Side-chain swaps in a minibinder against a CdiI immunity protein domain

The target is a CdiI immunity protein domain-containing protein from Micromonosporaceae, and the sequence used here may be a single domain of it.

Target sequence: MREQNAEPAIDVVRAFLGFKVADAEDLDEIRADLRQTAQVSTRKLRRELAAFEAVLADPPPGELARMVAGEGNWVLDDPSDAAAVAFLGQLAQILRETLDETN

The site spans helices and loops, and faces a minibinder of 76 residues.

Starting binder sequence: SEKQLGIVSEEEWRRRRARKRKADEVFKLLVKLLAQSGSKGVPVSYVIAMMEDLAYNPQTDEQLDALEAEVRRLLG

Predicted structure:
Amino acid sequence: MREQNAEPAIDVVRAFLGFKVADAEDLDEIRADLRQTAQVSTRKLRRELAAFEAVLADPPPGELARMVAGEGNWVLDDPSDAAAVAFLGQLAQILRETLDETN
Amino acid sequence: SEKQLGIVSEEEWRRRRARKRKADEVFKLLVKLLAQSGSKGVPVSYVIAMMEDLAYNPQTDEQLDALEAEVRRLLG
């Protein structure tokens, strides 16, 4: 098995925050964007969901709040890592729902 | 009520929002082109590739303008 092209789950989540979350005005806009992407293909969305699930299963201490505020350009009412975990959970759920409704 | 911005300035936010709105408009043009691809003589795979590029990759303003121009050219 070759693992040399595998991107770490945290880096996939960071990229998602920069591409889909940072420029978005609210979660409804993010959902609409993901629905558009799913109309084209679902392979990237499945990879992204898997990365979210991996990060949520073993969250790195001390990093997630900064990632959401930085790469995600999104300040939570509660700037804690626990609130960031919950926010990533919301994004994962939106991904899950998008993939379920597409197929 | 509003998203509270992270580390970007309000000026940068306005620029990002403008680019996002243009990207959304170009995606709508691509949906139209996909529906007309047979009558326009444009391969479906070419249109899908443009949609994938827009959906997966961040675009500079120049790249987005170039993509818009290509899609409008193909729509005739």

On the target, D23, E25, E29 and D33 form an acidic patch. Q36, T37, V40, S41 and K44 offer a mostly polar, largely helical surface, and N73 to D77 form a loop with backbone open to hydrogen bonding. The starting binder meets these regions with its N-terminal loop, its first two helices and the loop after helix 2. Every structure and outcome here is computed, so effects on binding are a prediction model's presumably reasonable guesses rather than measurements.

1. Swapping F to H at position 27, in binder helix 1, leaves the ranking about level with the start. Phenylalanine rests against target Q36 and V40, while histidine keeps only Q36. The V40 contact seems to matter little from here. The starting sequence remains the working design.

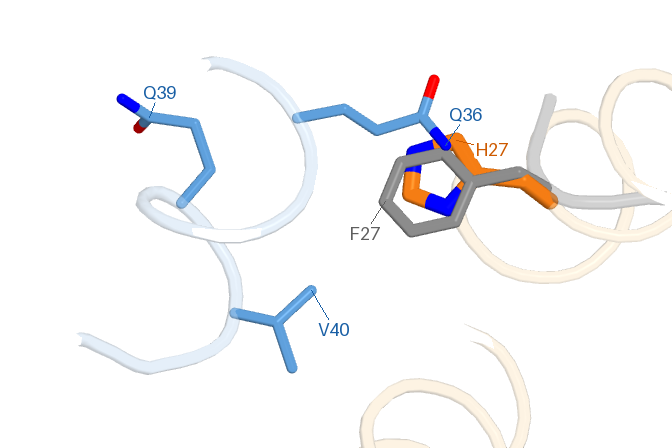
F to H at binder position 27 beside target Q36, Q39 and V40, with the old side chain gray, the new one orange and target residues blue. Throughout, dashed lines are the polar contacts of just the one model drawn; the description keeps to bonds found in a majority of the models.

2. Two swaps, F to Y at position 27 and A to N at position 55, together rank higher. Binder Y27 lies against target Q36 and gives up V40. In helix 2, N55 retains alanine's backbone hydrogen bond to target K20 and its contact with T37, and adds a hydrogen bond to Q36. An amide is a natural partner for glutamine, but this variant cannot divide the credit. Both swaps enter the working design.

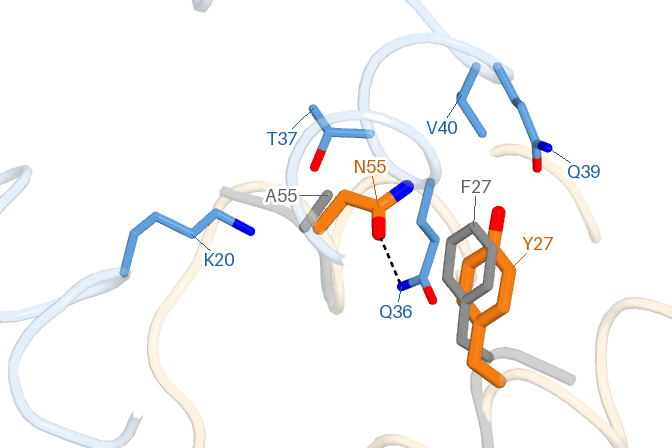
A to N at binder position 55 and F to Y at position 27, with target K20, Q36, T37, Q39 and V40.

3. Predicted binding is stronger with I to E at position 7, in the N-terminal loop. Isoleucine only grazes target A69, G70 and N73, and glutamate only grazes N73. Binder G6 also loses its backbone-to-backbone hydrogen bond with N73. The contacts do not explain the gain, though a charged group may suit a scarcely buried position better than a hydrophobic one. E7 is kept.

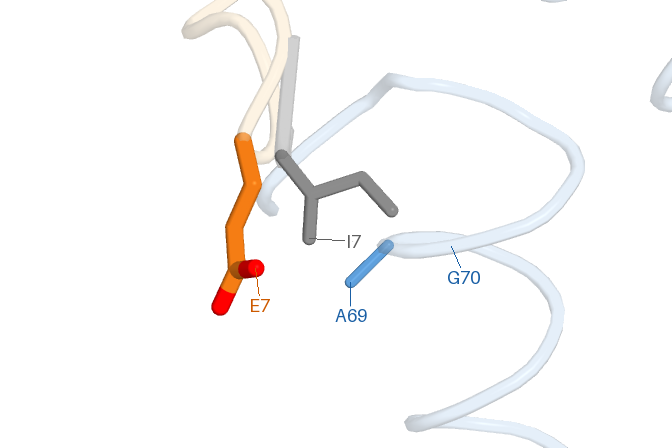
I to E at binder position 7, with target A69 and G70.

4. The variant with L to W at position 5 and K to M at position 20 ranks far lower. Beforehand, binder L5 brushes target N73 and V75, and binder K20 forms salt bridges with target E29 and D33. Afterwards the binder cannot be placed reliably. Lost charge at the acidic patch is a plausible cause, as is tryptophan's bulk in the loop. Neither swap is kept.

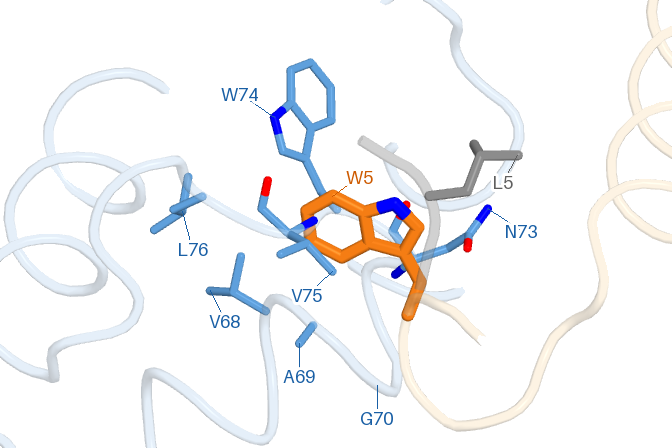
L to W at binder position 5, with the variant laid onto the earlier pose beside target V68, A69, G70, N73, W74, V75 and L76.

5. Reverting Y to F at position 27 weakens predicted binding. Phenylalanine regains target V40 alongside Q36, and binder K3 gains a hydrogen bond to the backbone of target N73, so the contacts do not account for the drop. The comparison does suggest that tyrosine's hydroxyl is useful in this background, and Y27 stays.

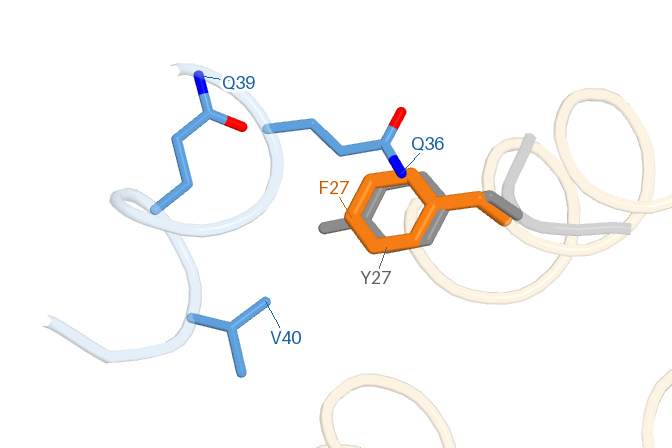
Y to F at binder position 27, with target Q36, Q39 and V40.

6. With Q to Y at position 4, the design ranks lower. Both loop residues pair backbones with target V75 and lean on it, but only glutamine hydrogen bonds to target D77. Losing that bond may contribute, or the ring may fit the loop poorly. The working design keeps Q4.

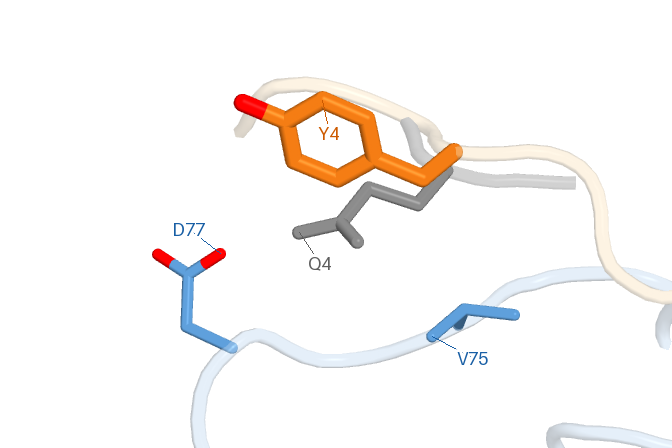
Q to Y at binder position 4, with target V75 and D77.

7. Changing Q to E at position 4 also gives weaker predicted binding. Glutamate holds neither target V75 nor D77, perhaps because D77 repels it. Binder K3 loses its contact with target E25, and binder Y56 loses hydrogen bonds to target S41 and K44. A new bond from binder Y27 to the backbone of target Q36 apparently does not compensate, and the swap is dropped.

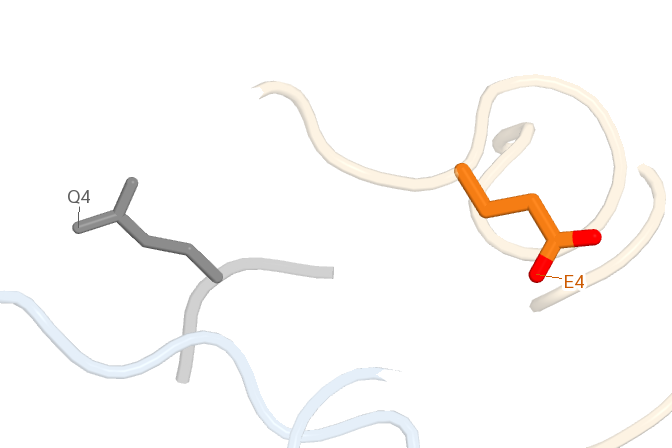
Q to E at binder position 4, with the old binder laid onto the new pose and no target residue near enough to draw.

8. The swap of Y to N at position 56, in the loop after helix 2, ranks higher. Asparagine keeps the backbone hydrogen bond and packing with target K44, while shedding tyrosine's contact with T37 and its bond to the S41 backbone. Binder K3 gains a hydrogen bond to the backbone of target N73. The ring appears dispensable, and a smaller polar residue may sit more easily here. N56 joins the working design.

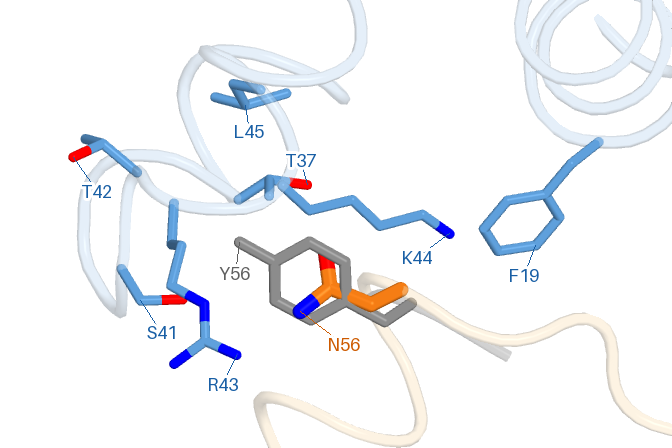
Y to N at binder position 56, with target F19, T37, S41, T42, R43, K44 and L45.

9. Combining Q to R at position 4 with Y to W at position 27 leaves predicted binding about the same. Binder R4 holds target V75 but not D77, and binder W27 reaches target V40 as well as Q36. Binder K3 loses its bond to target N73. The swaps may each be neutral or may cancel, and neither is carried forward.

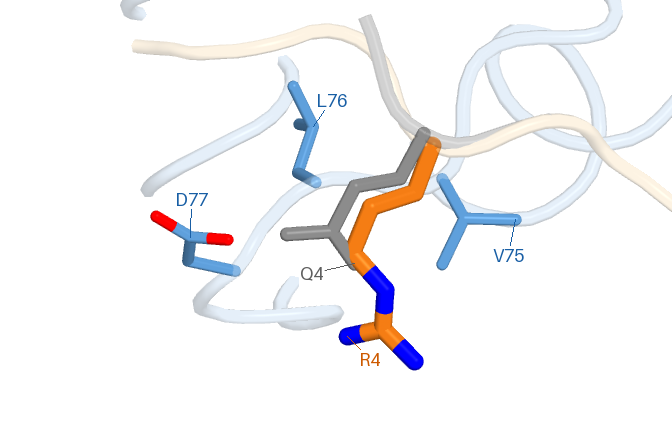
Q to R at binder position 4, with target V75, L76 and D77.

10. Predicted binding is weaker after N to L at position 55. Leucine preserves the backbone bond to target K20 and nestles against Q36, T37 and V40, but its side chain cannot hydrogen bond to Q36. The bond from binder K3 to target N73 also goes. Broader hydrophobic contact seems a poor substitute for the polar pairing, so N55 stays.

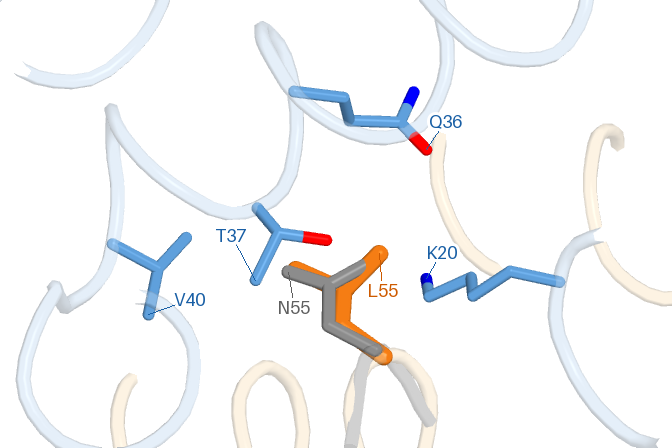
N to L at binder position 55, with target K20, Q36, T37 and V40.

11. Y to F at position 27, now made with N56 present, ranks about the same. Phenylalanine again adds target V40 to the Q36 contact. The same swap ranks lower in variant 5, so the hydroxyl's value seems to depend on the rest of the binder, in a way the local contacts do not explain. Y27 is retained.

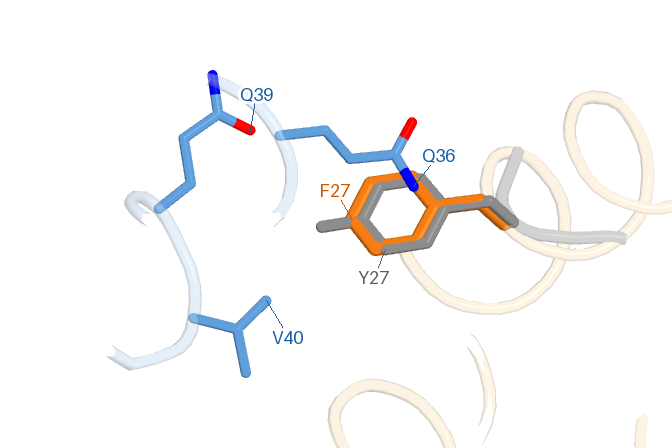
Y to F at binder position 27, beside target Q36, Q39 and V40.

12. The ranking hardly moves with E to L at position 52, in helix 2. Either side chain lies against target V40, but leucine loses the hydrogen bond to target S41, and binder K3 loses its bond to target N73. Neither bond looks essential. The working design keeps E52.

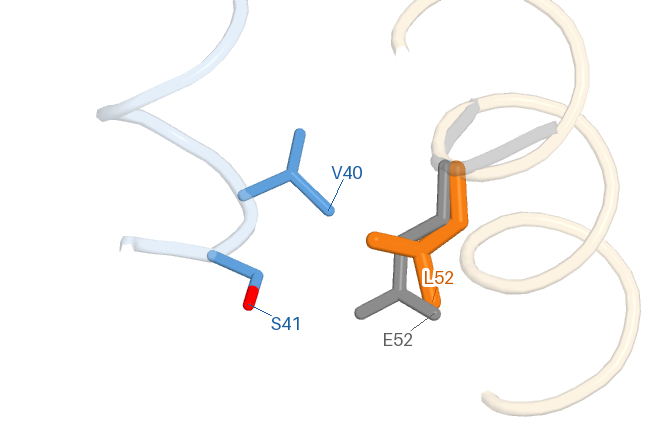
E to L at binder position 52, with target V40 and S41.

13. Swapping G to V at position 6 makes little difference to predicted binding. Valine trades a backbone hydrogen bond to target N73 for packing against it. Binder L5 takes over from Q4 in pairing with target V75, and binder E7 comes to rest on target A69. The loop seems able to shift while preserving its hold on V75. G6 stays.

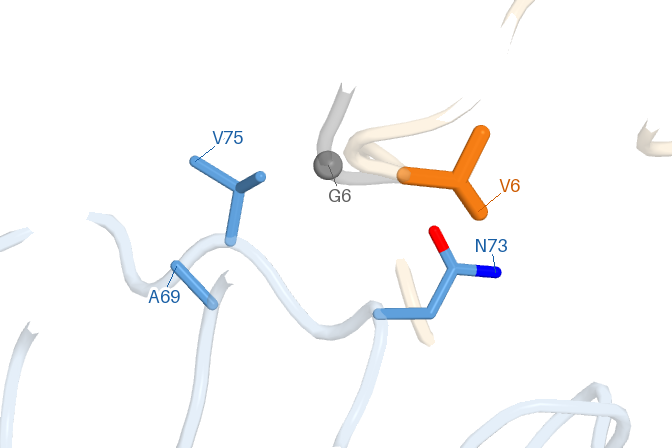
G to V at binder position 6, with target A69, N73 and V75.

14. A variant carrying K to L at position 3 ranks lower. Lysine hydrogen bonds to the backbone of target V21, A22, A24 and N73 and lies along E25 and W74. Leucine finds no lasting contact, and binder Q4 lets go of target V75. Lysine's ammonium group suits backbone carbonyls, and probably anchors this end of the loop. K3 is retained.

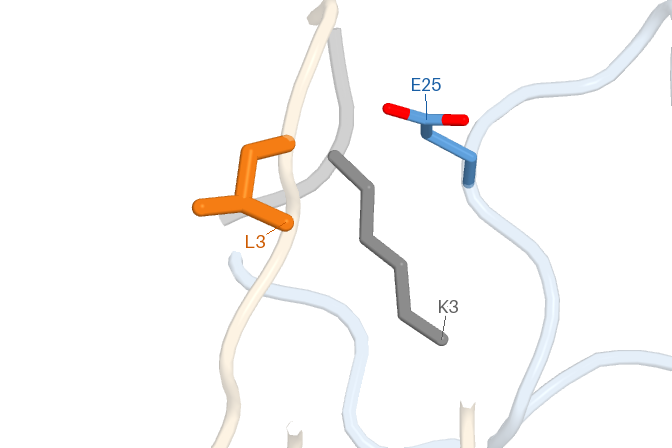
K to L at binder position 3, with the old binder laid onto the new pose beside target E25.

15. Together, Q to M at position 4 and E to T at position 7 rank about level with the working design. Binder M4 keeps the backbone pairing and packing with target V75 but lacks the D77 bond. Binder T7, like glutamate, only skims target N73, while binder G6 regains backbone pairing with that residue. The D77 bond seems dispensable in this combination. Neither swap is adopted.

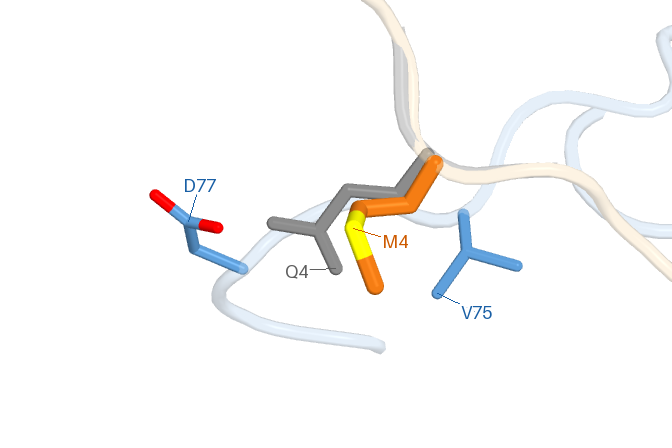
Q to M at binder position 4, with target V75 and D77.

16. Predicted binding is essentially unchanged by N to D at position 56. Aspartate makes the same backbone hydrogen bond and packing contact with target K44, and no salt bridge appears despite the opposite charges. Binder K3 loses its bond to target N73. N56 remains.

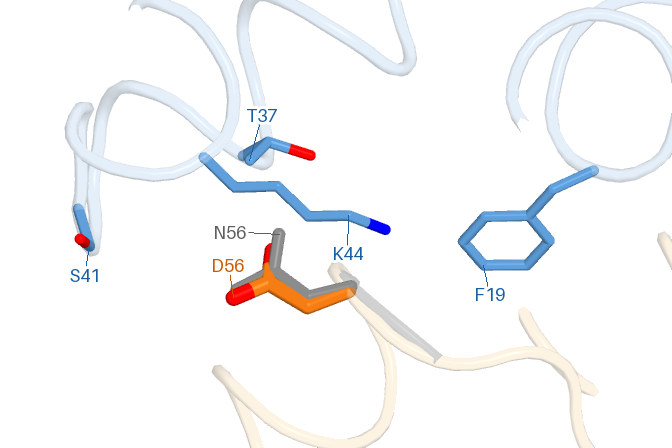
N to D at binder position 56, with target F19, T37, S41 and K44.

17. With R to Y at position 17, in helix 1, predicted binding is far weaker. Arginine forms salt bridges with target E25 and E29 and hydrogen bonds to the backbone of target D23. With tyrosine, no trustworthy arrangement of the complex emerges. A neutral ring probably cannot replace a positive charge among these acids, and R17 stays.

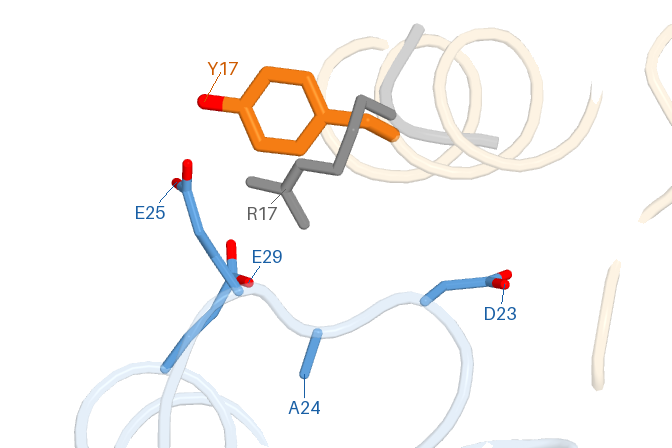
R to Y at binder position 17, with the variant laid onto the earlier pose beside target D23, A24, E25 and E29.

18. Changing N to E at position 56 yields much the same ranking. Glutamate repeats the backbone bond and packing with target K44, and its longer reach still produces no salt bridge. Negative charge seems tolerated here without being rewarded. The working design is unchanged.

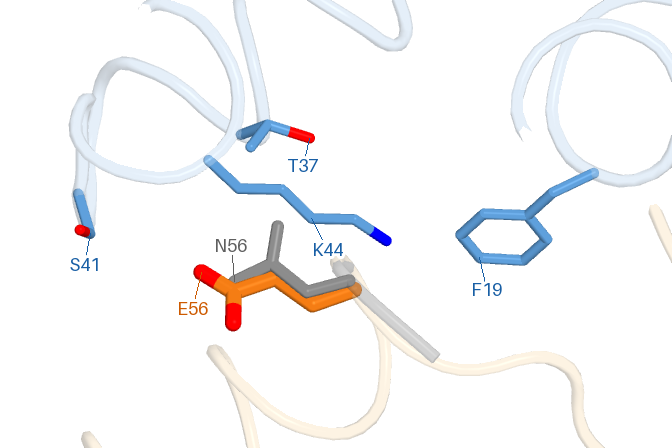
N to E at binder position 56, with target F19, T37, S41 and K44.

19. The swap of N to D at position 55 ranks far lower. Aspartate keeps the contacts with target K20 and T37 but loses the hydrogen bond to Q36, while binder Y27 gains a bond to the Q36 backbone. Leucine loses the same bond at less cost, which suggests an added penalty for placing negative charge against an acidic target. N55 is kept.

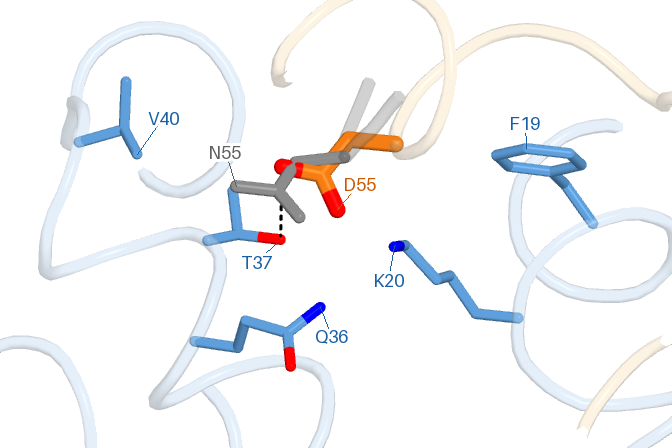
N to D at binder position 55, with target F19, K20, Q36, T37 and V40.

The best design overall is variant 8, which ranks far higher than the start and has a confidently predicted interface. It carries I to E at position 7, F to Y at position 27, A to N at position 55 and Y to N at position 56.

Final binder sequence: SEKQLGEVSEEEWRRRRARKRKADEVYKLLVKLLAQSGSKGVPVSYVIAMMEDLNNNPQTDEQLDALEAEVRRLLG

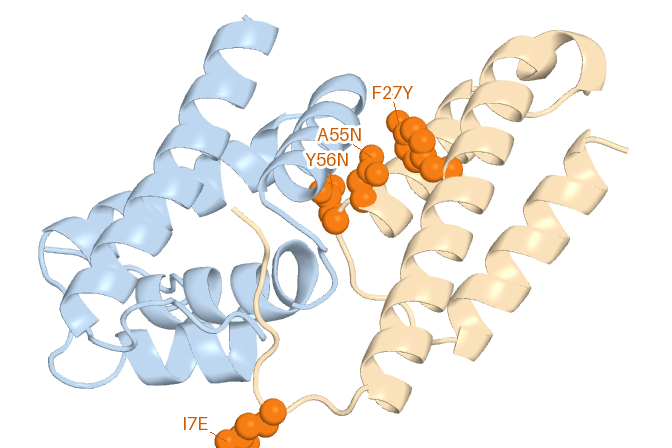
The final complex, with the target pale blue, the binder pale orange and side chains that differ from the start as orange spheres.

The predictions favor a binder that presents positive charge to the target's acidic patch. Binder R17, facing target E25 and E29, has the clearest support. Binder K20 pairs with target D33, though it is never swapped alone, and binder W13 and R16 meet target D23 but are untested. In the N-terminal loop, the predictions favor lysine at position 3 to bond with the target's backbone, a nearby stretch of backbone paired with target V75, and a polar residue such as glutamate at position 7.

On the target's helical surface, they favor asparagine at binder position 55, a neutral amide that bonds to target Q36. Position 56 does best with a polar, non-aromatic residue beside target K44, with N, D and E ranking alike. Position 27 accepts several aromatic rings, with tyrosine the most dependable, and position 52 accepts glutamate or leucine against target V40.

The choices to avoid, on these predictions, are removing the positive charge at binder position 3 or 17, pairing tryptophan at 5 with methionine at 20, placing glutamate or tyrosine at 4, and placing leucine or especially aspartate at 55. No variant that adds contact with target V40 ranks higher, so matching the site's charges and hydrogen bonds appears more useful than adding hydrophobic surface.